# Substitutions in a minibinder against a halobacterial helix-turn-helix regulator

The starting design is an 88-residue minibinder that lays its first helix and the following loop against a helix-turn-helix transcriptional regulator from Halobacteria. All structures and binding outcomes here are computed, not measured.

Target sequence: MTNSLTQNNAADTEKTSPTTNHPIATLTSFQKRILAVLADNSRYGLAIKRELEEYYGKEVHHGRLYPNLNDLATKGLVDKSELDKRTNEYALTERGRRAIQADVRWLTDRVEHDTPKPDEEVDD

Starting binder sequence: NLSEEEEKVLDKKRMMLYNFLKKNGVNVGPDFLEELSEEEKKKYKLMEKAFMKVAKEAIEKAKNGEYMDEDEFSKEMKKVLAELKKQQ

Predicted structure:
């Protein structure tokens, strides 16, 4: 049985069915944005909040942010560093990184395949 | 106005708050603010009042290099909640 998120086997045809084996499919848009904010660096909760506020153009309430961070941690997609006594730092787990990367690939495949480019058809 | 360091302390205590709520019978899920019953809203409001007092204390301790851990946070929350309930 092949791993659904492995890049070594890009042609995992058994994975084409969007079944319960796609944990990213259960995430909200808000949760996917949290994963994306963490893709390049770990961040403190306040930094995540500020990045999300820039994206949404409005305040992100702490009562929305922290329960979602806990849910992502429970799902094994985000890890909380407890080495710093002053603050928590959040990072993607390996599973979390694979999940958001798979989602980006799925979206990219659809958006680019549905929009023919004018200069794509001319080769001679 | 809080300094960046004070905001980091507050940030950590907010995560402790949501862990505390969960341990004390509030169903803290991703949409919990939207799903609170009227009884749960009253409980949450009281816990937020206690939180503001405890967080202020935690920030003051941090200025002296003393960082409130989760066990101490939980103890202070219970103490302040008991005080607030006596005023009701």
């Amino acid at each position: 049985m092949t791993n659904s998120l492995t890049q070594n086997n890009a042609a995992d045809t058994e994975k084409t069915s969007p079944t319960t084996n796609h944990p990213i499919a259960t995430l909200t848009s808000f949760q996917k944005r949290i994963l994306a904010v963490l893709a390049d660096n770990s961040r403190y909760g306040l930094a995540i909040k500020r990045e999300l506020e820039e994206y949404y153009g409005k305040e992100v309430h702490h009562g929305r942010l922290y329960p979602n961070l806990n849910d992502l941690a429970t799902k094994g997609l985000v890890d909380k560093s407890e080495l710093d006594k002053r603050t928590n730092e959040y990072a993607l787990t390996e599973r979390g990184r694979r999940a958001i990367q798979a989602d980006v690939r799925w979206l990219t495949d659809r958006v680019e395949h549905d929009t023919p480019k004018p200069d794509e058809e001319v080769d001679d | 106005n809080l300094s960046e360091e004070e905001e980091k302390v507050l940030d950590k205590k907010r995560m402790m708050l949501y862990n505390f709520l969960k341990k004390n019978g509030v169903n803290v899920g991703p949409d919990f603010l939207e799903e609170l019953s009227e009884e749960e809203k009253k409980k949450y409001k009281l816990m937020e009042k206690a939180f503001m007092k405890v967080a202020k204390e935690a920030i003051e301790k941090a200025k002296n290099g003393e960082y409130m851990d989760e066990d101490e946070f939980s103890k202070e929350m219970k103490k302040v909640l008991a005080e607030l309930k006596k005023q009701q």

On the binder's first helix, Asp11 hydrogen-bonds to the backbone of target Gly45 and Leu46, while Lys12 lies along target residues Lys85 to Asn88. Binder Arg14, Met15, Tyr18 and Asn19 face the target's helical stretch from His62 to Asp71, which the binder's loop also covers with Val28, Pro30, Phe32 and Leu33. This design serves as the current lead going into the first round.

## Round 1: Lys8Glu

The Lys8Glu variant's predicted grip on the target is about as tight as before. In the first helix, binder Lys8 rests against target Tyr44, whereas glutamate turns to target Arg86 for a salt bridge and also meets Thr87. Hydrogen bonds to the backbone of target Gly45 and Lys85 are lost elsewhere, so gains and losses may cancel. The substitution is not kept.

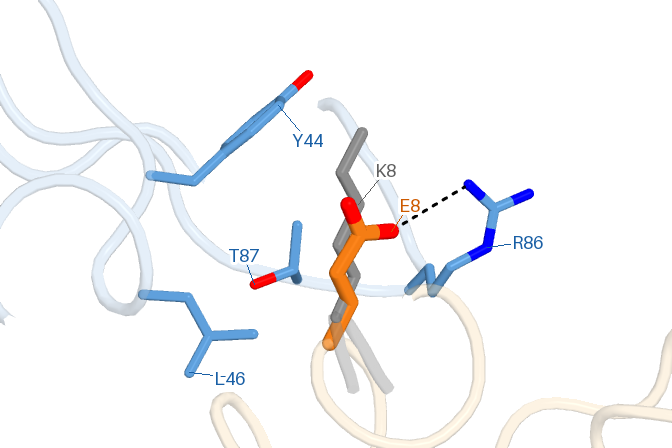
Lys8Glu, with the old side chain in gray, the new one in orange, and target Tyr44, Leu46, Arg86 and Thr87 in blue. The close-ups each come from a single predicted structure, whose polar contacts are dashed; a bond that most other predictions lack is treated as absent in the text.

## Round 2: Lys8Glu/Glu48Ile

Lys8Glu/Glu48Ile is predicted to make a much worse binder. Glu48, on the binder's second helix, only grazes target His62, and the variant cannot be placed reliably. Since Lys8Glu alone is neutral, suspicion falls on the isoleucine or on the combination. Losing a polar group beside the histidine may matter, although so faint a contact hardly explains the size of the drop. The lead stands.

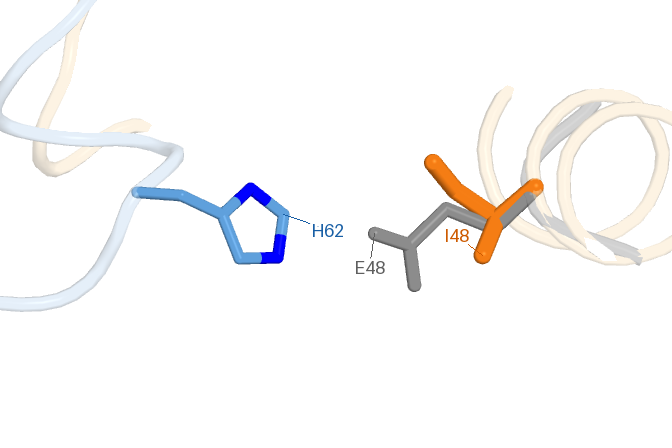
Glu48Ile beside target His62, with the variant laid onto the earlier pose.

## Round 3: Asp11Leu

If Asp11Leu is introduced, binding is expected to weaken greatly. Binder Asp11 hydrogen-bonds to target Tyr66 and to the backbone of Gly45 and Leu46, where a target helix begins. A carboxylate suits the exposed amide groups at the start of a helix. Leucine is similar in size but cannot accept hydrogen bonds, which probably explains why no dependable pose emerges. Aspartate stays.

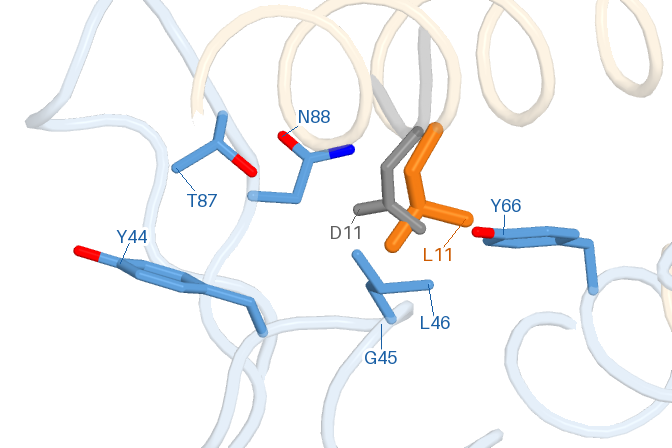
Asp11Leu superimposed on the earlier pose, near target Gly45, Leu46 and Tyr66.

## Round 4: Asp11Gly

For Asp11Gly, the computed verdict is strongly detrimental. Glycine removes the side chain that links target Gly45, Leu46 and Tyr66, and the binding mode is again uncertain. With both a bulky and a minimal replacement faring badly, the missing carboxylate is the likeliest common cause, though glycine may also loosen the binder's helix. The lead is unchanged.

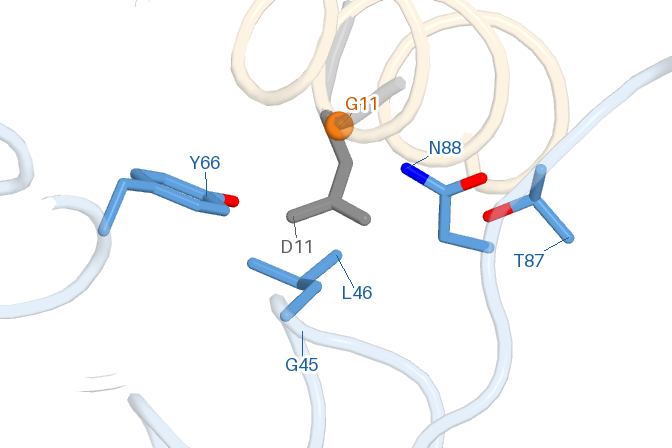
Asp11Gly laid onto the earlier pose, with target Gly45, Leu46, Tyr66, Thr87 and Asn88.

## Round 5: Tyr18Arg/Asn19Ser

Judged against the current lead, the Tyr18Arg/Asn19Ser variant's modelled hold is far looser. Binder Tyr18 spreads over target His62, Gly63, Tyr66 and Pro67, hydrogen-bonding to His62 and the Gly63 backbone, while binder Asn19 bonds to target Asn70. The variant has no trustworthy pose. Arginine may be a poor substitute for the ring, and serine may be too short, but their effects cannot be separated. Both are dropped.

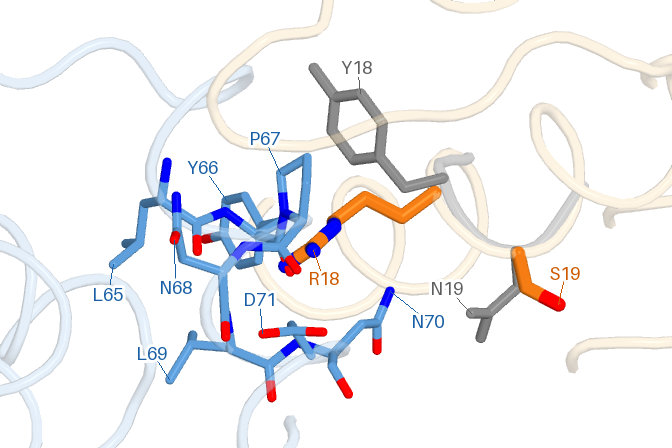
Tyr18Arg/Asn19Ser overlaid on the earlier pose, along target residues Leu65 to Asp71.

## Round 6: Pro30His

The Pro30His variant's predicted grip is looser than before. In the binder's loop, Pro30 sits against target Asp71 and makes a backbone hydrogen bond to target Asn68. With histidine, the placement is too uncertain to read contacts from. Proline restricts the backbone and may hold this loop in a shape that fits the target helix. It remains in the lead.

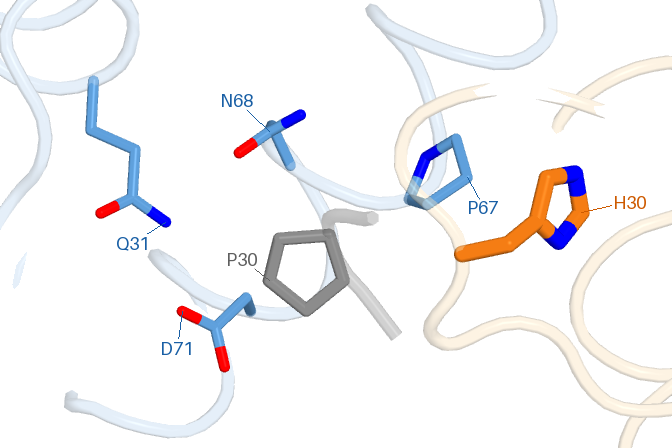
Pro30His placed on the earlier pose, near target Gln31, Pro67, Asn68 and Asp71.

## Round 7: Met15Gln

Met15Gln is predicted to make a better binder. Met15, in the binder's first helix, touches target Tyr66, Asn70 and Tyr90 without hydrogen-bonding to them. Glutamine keeps the Tyr66 contact and bonds to both Asn70 and Tyr90, suggesting that an amide of similar reach better suits this partly polar patch. Binder Glu4 and Glu7 also pick up target Tyr44, although binder Asp11 loses its bond to the target Leu46 backbone. This variant becomes the current lead.

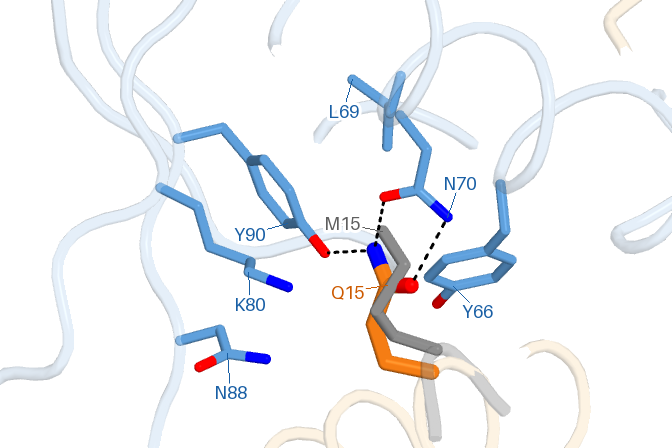
Met15Gln among target Tyr66, Asn70, Asn88 and Tyr90.

## Round 8: Phe32Glu

If Phe32Glu is introduced, binding is expected to fall sharply. In the lead, the binder's loop rests Phe32 on target Pro67, a favorable pairing of aromatic and proline rings. The glutamate variant yields no reliable complex, plausibly because it puts a charge against a nonpolar surface that cannot compensate for displaced water. Phenylalanine is retained.

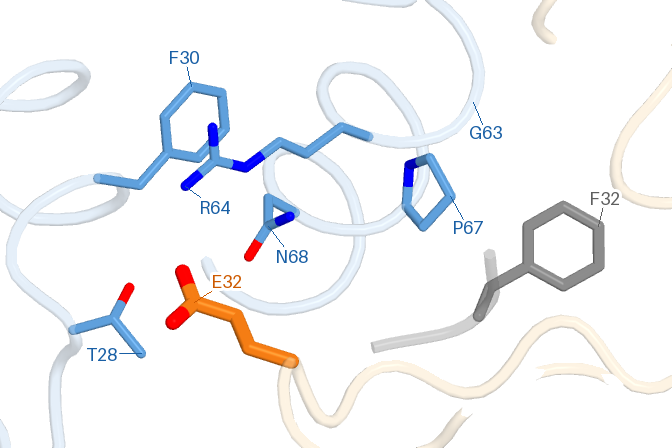
Phe32Glu superimposed on the earlier pose, near target Gly63, Arg64, Pro67 and Asn68.

## Round 9: Val9Arg/Lys12Tyr

The computed verdict on Val9Arg/Lys12Tyr is detrimental. Binder Val9 has no consistent target contact, while arginine reaches target Arg86 and brings like charges together. One helical turn along, tyrosine replaces the salt bridge from binder Lys12 to target Glu82 with a hydrogen bond and lies along target Lys85 to Asn88. Binder Glu4 and Glu7 let go of target Tyr44. Any of these changes could contribute, so neither substitution can be blamed alone. The pair is set aside.

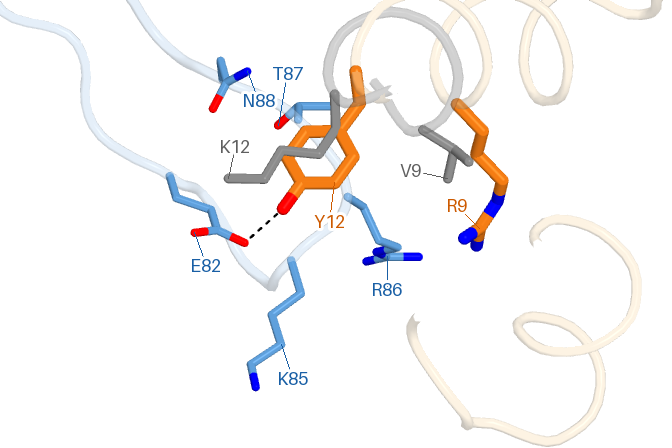
Val9Arg/Lys12Tyr with target Glu82, Lys85, Arg86, Thr87 and Asn88.

## Round 10: Val9Arg/Arg14Tyr

Compared with the current lead, Val9Arg/Arg14Tyr has a firmer predicted hold. Binder Arg9 again lies against target Arg86 despite their shared charge. At binder position 14, tyrosine gives up arginine's hydrogen bond to target His62 but stays against His62 and Tyr66, whose rings may favor an aromatic neighbor.

Elsewhere, binder Glu4 gains a salt bridge to target Arg50, and the backbones of binder Lys8 and Asp11 bond to target Thr87 and Arg86, respectively. Binder Glu4 and Glu7 again leave target Tyr44. This round cannot divide the credit, and both substitutions join Met15Gln in the lead.

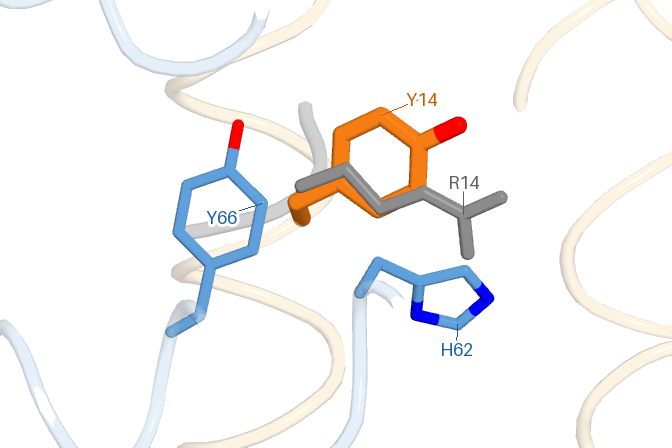
Arg14Tyr beside target His62 and Tyr66.

## Round 11: Leu33Ala

The Leu33Ala variant's modelled grip is much looser than before. From the binder's loop, Leu33 covers target His61, Gly63 and Arg64, whereas alanine makes no lasting contact. Binder Asp11 also loses its links to target Arg86 and Asn88. The leucine's nonpolar bulk appears to help seat the binder, with effects beyond the loop, and the lead keeps it.

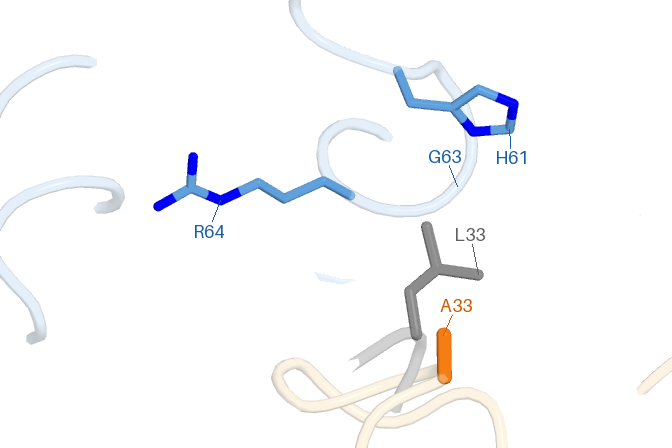
Leu33Ala with target His61, Gly63 and Arg64.

## Round 12: Leu10Lys/Tyr44Ser

Leu10Lys/Tyr44Ser is predicted to be a far poorer binder. Binder Leu10 only brushes target Arg86, and lysine instead meets target Leu46. The binder's own Tyr44, on its second helix, leans on target His61, a contact that serine loses. The first helix also sheds its backbone bonds to target Arg86 and Thr87, while binder Glu7 gains target Tyr44 and Arg50. Uncovering His61 is a plausible cause, but neither substitution is tested alone. Neither is kept.

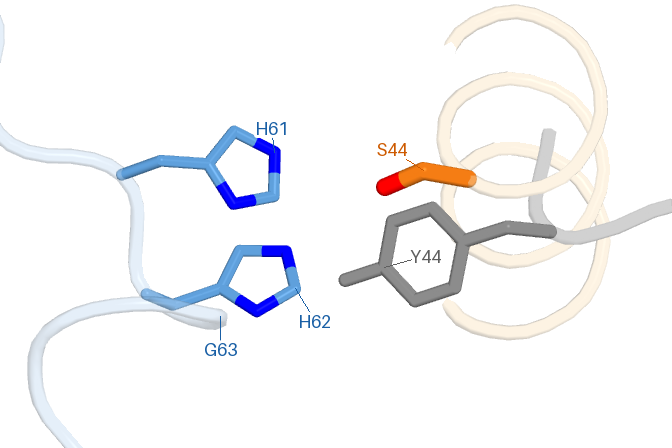
Binder Tyr44Ser near target His61, His62 and Gly63.

## Round 13: Leu33Asp

With Leu33Asp in the binder, binding is expected to weaken severely. Leucine's contacts with target His61, Gly63 and Arg64 shrink to a glancing touch on Arg64, with no salt bridge, and binder Tyr18 loses target His62. Together with the alanine result, this suggests that the position needs both size and nonpolar character. The lead stays as it is.

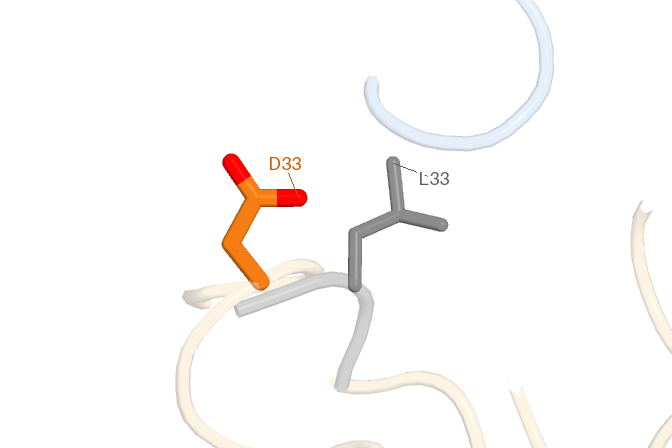
Leu33Asp with the old binder laid onto the new pose and no target residue close enough to draw.

## Round 14: Lys63Ile

For Lys63Ile, the computed verdict is inconsequential. Neither side chain at this site on the binder's second helix engages the target steadily, which probably explains the tolerance. Other contacts shift in both directions: binder Pro30 settles against target Asn68, for example, while binder Leu33 leaves target His61. The substitution is not carried forward.

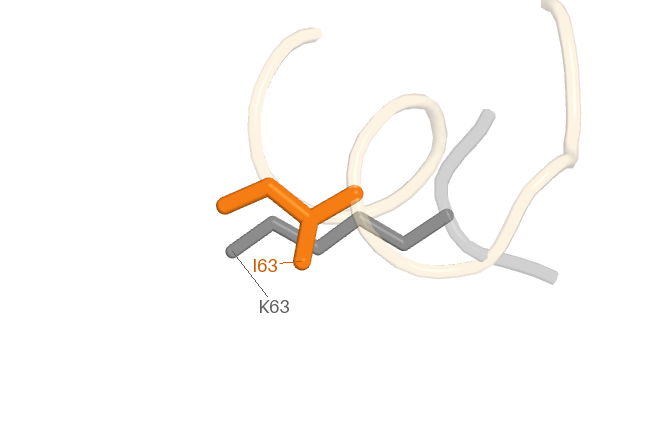
Lys63Ile, with no target residue near enough to be shown.

## Round 15: Tyr67Gln

Judged against the current lead, the Tyr67Gln variant's predicted hold is looser. Tyr67, in a later binder loop, rests on target Lys85 and hydrogen-bonds to its backbone, while glutamine merely skims target Arg86. Binder Glu5 gains a salt bridge to Arg86, but the first helix loses its backbone bonds to target Arg86 and Thr87. Glutamine seems to lack the reach and flat surface useful here, and tyrosine stays.

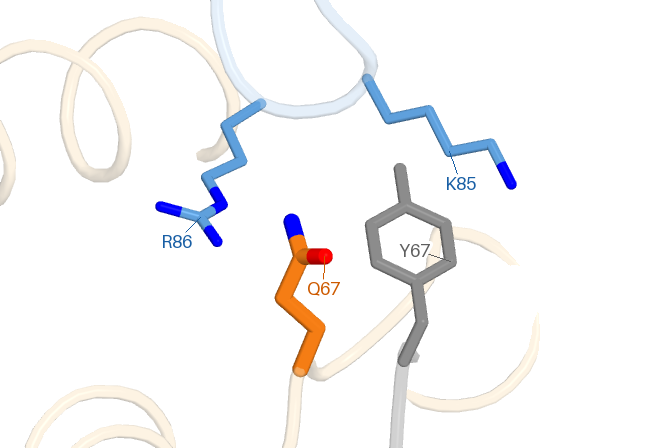
Tyr67Gln beside target Lys85 and Arg86.

## Round 16: Lys8Arg/Glu48Asp

The Lys8Arg/Glu48Asp variant's modelled grip is essentially unchanged. At binder position 8, arginine stays near target Tyr44 and Thr87, loses the backbone bond to Thr87 and adds a salt bridge to target Glu89. Binder Glu48 hydrogen-bonds to target His61 and His62 in this lead, but the shorter aspartate reaches only His62. These charge-preserving changes may offset each other, or each may matter little. Neither is adopted.

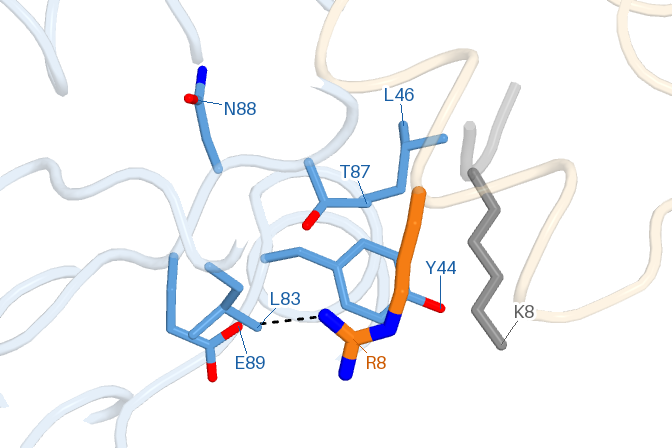
Lys8Arg with target Tyr44, Thr87 and Glu89.

## Round 17: Lys12Tyr

Lys12Tyr is predicted to make a better binder. Tyrosine keeps binder Lys12's contacts with target Glu82 and Lys85 to Asn88, including the bond to the Lys85 backbone, and trades the Glu82 salt bridge for a hydrogen bond. Binder Arg9 no longer holds its charge close to that of target Arg86. Binder Glu7 engages target Tyr44 and takes over the target Arg50 salt bridge from binder Glu4. The ring's broad surface and the eased repulsion may both help, and the variant becomes the lead.

This sequence differs from the round 9 variant only by Arg14Tyr, so Tyr14 improves predicted binding in this background. The contacts do not fully explain why.

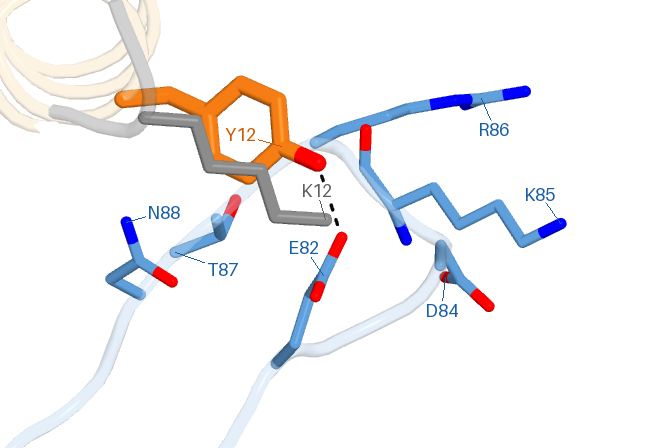
Lys12Tyr against target Glu82 and residues Asp84 to Asn88.

## The final design

The best design carries Val9Arg/Lys12Tyr/Arg14Tyr/Met15Gln. Its interface is modelled with confidence, and its predicted binding is far better than the starting design's.

Final binder sequence: NLSEEEEKRLDYKYQMLYNFLKKNGVNVGPDFLEELSEEEKKKYKLMEKAFMKVAKEAIEKAKNGEYMDEDEFSKEMKKVLAELKKQQ

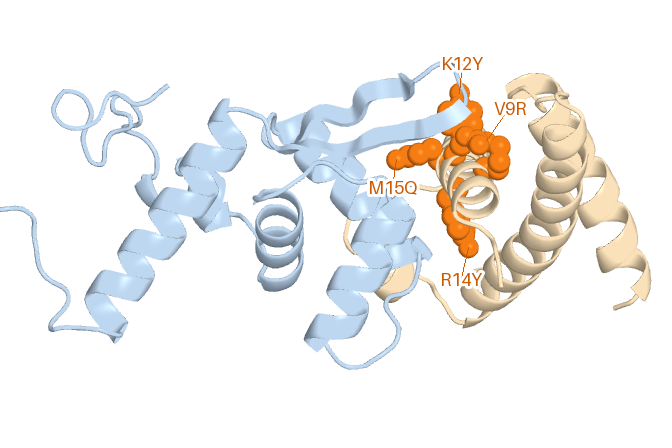
The final complex, with the target in pale blue, the binder in pale orange and side chains that differ from the start as orange spheres.

## What this target wants from a binder

On the binder's first helix, the predictions favor aspartate at 11 to bond with the backbone of target Gly45 and Leu46, and glutamine at 15 to reach target Asn70 and Tyr90. They favor tyrosines at 14 and 18 against target His62 and Tyr66, although position 18 is tested only together with 19. Tyrosine at 12 suits the target surface around Glu82 and Lys85 when the binder also has Arg9 and Tyr14.

In the binder's loops, they favor proline at 30, an aromatic ring at 32 over target Pro67, a large nonpolar residue at 33 by target Gly63, and tyrosine at 67 near target Lys85 and Arg86. Paired substitutions point more tentatively to tyrosine at binder position 44 and an acid at 48, beside target His61 and His62. Binder positions 8 and 63 tolerate the changes tried.

The changes to avoid, by these predictions, are removing the binder's Asp11 carboxylate, putting acids at 32 or 33, and shrinking Leu33. A substitution that fares poorly as part of a pair can still be worth retrying once its neighbors change.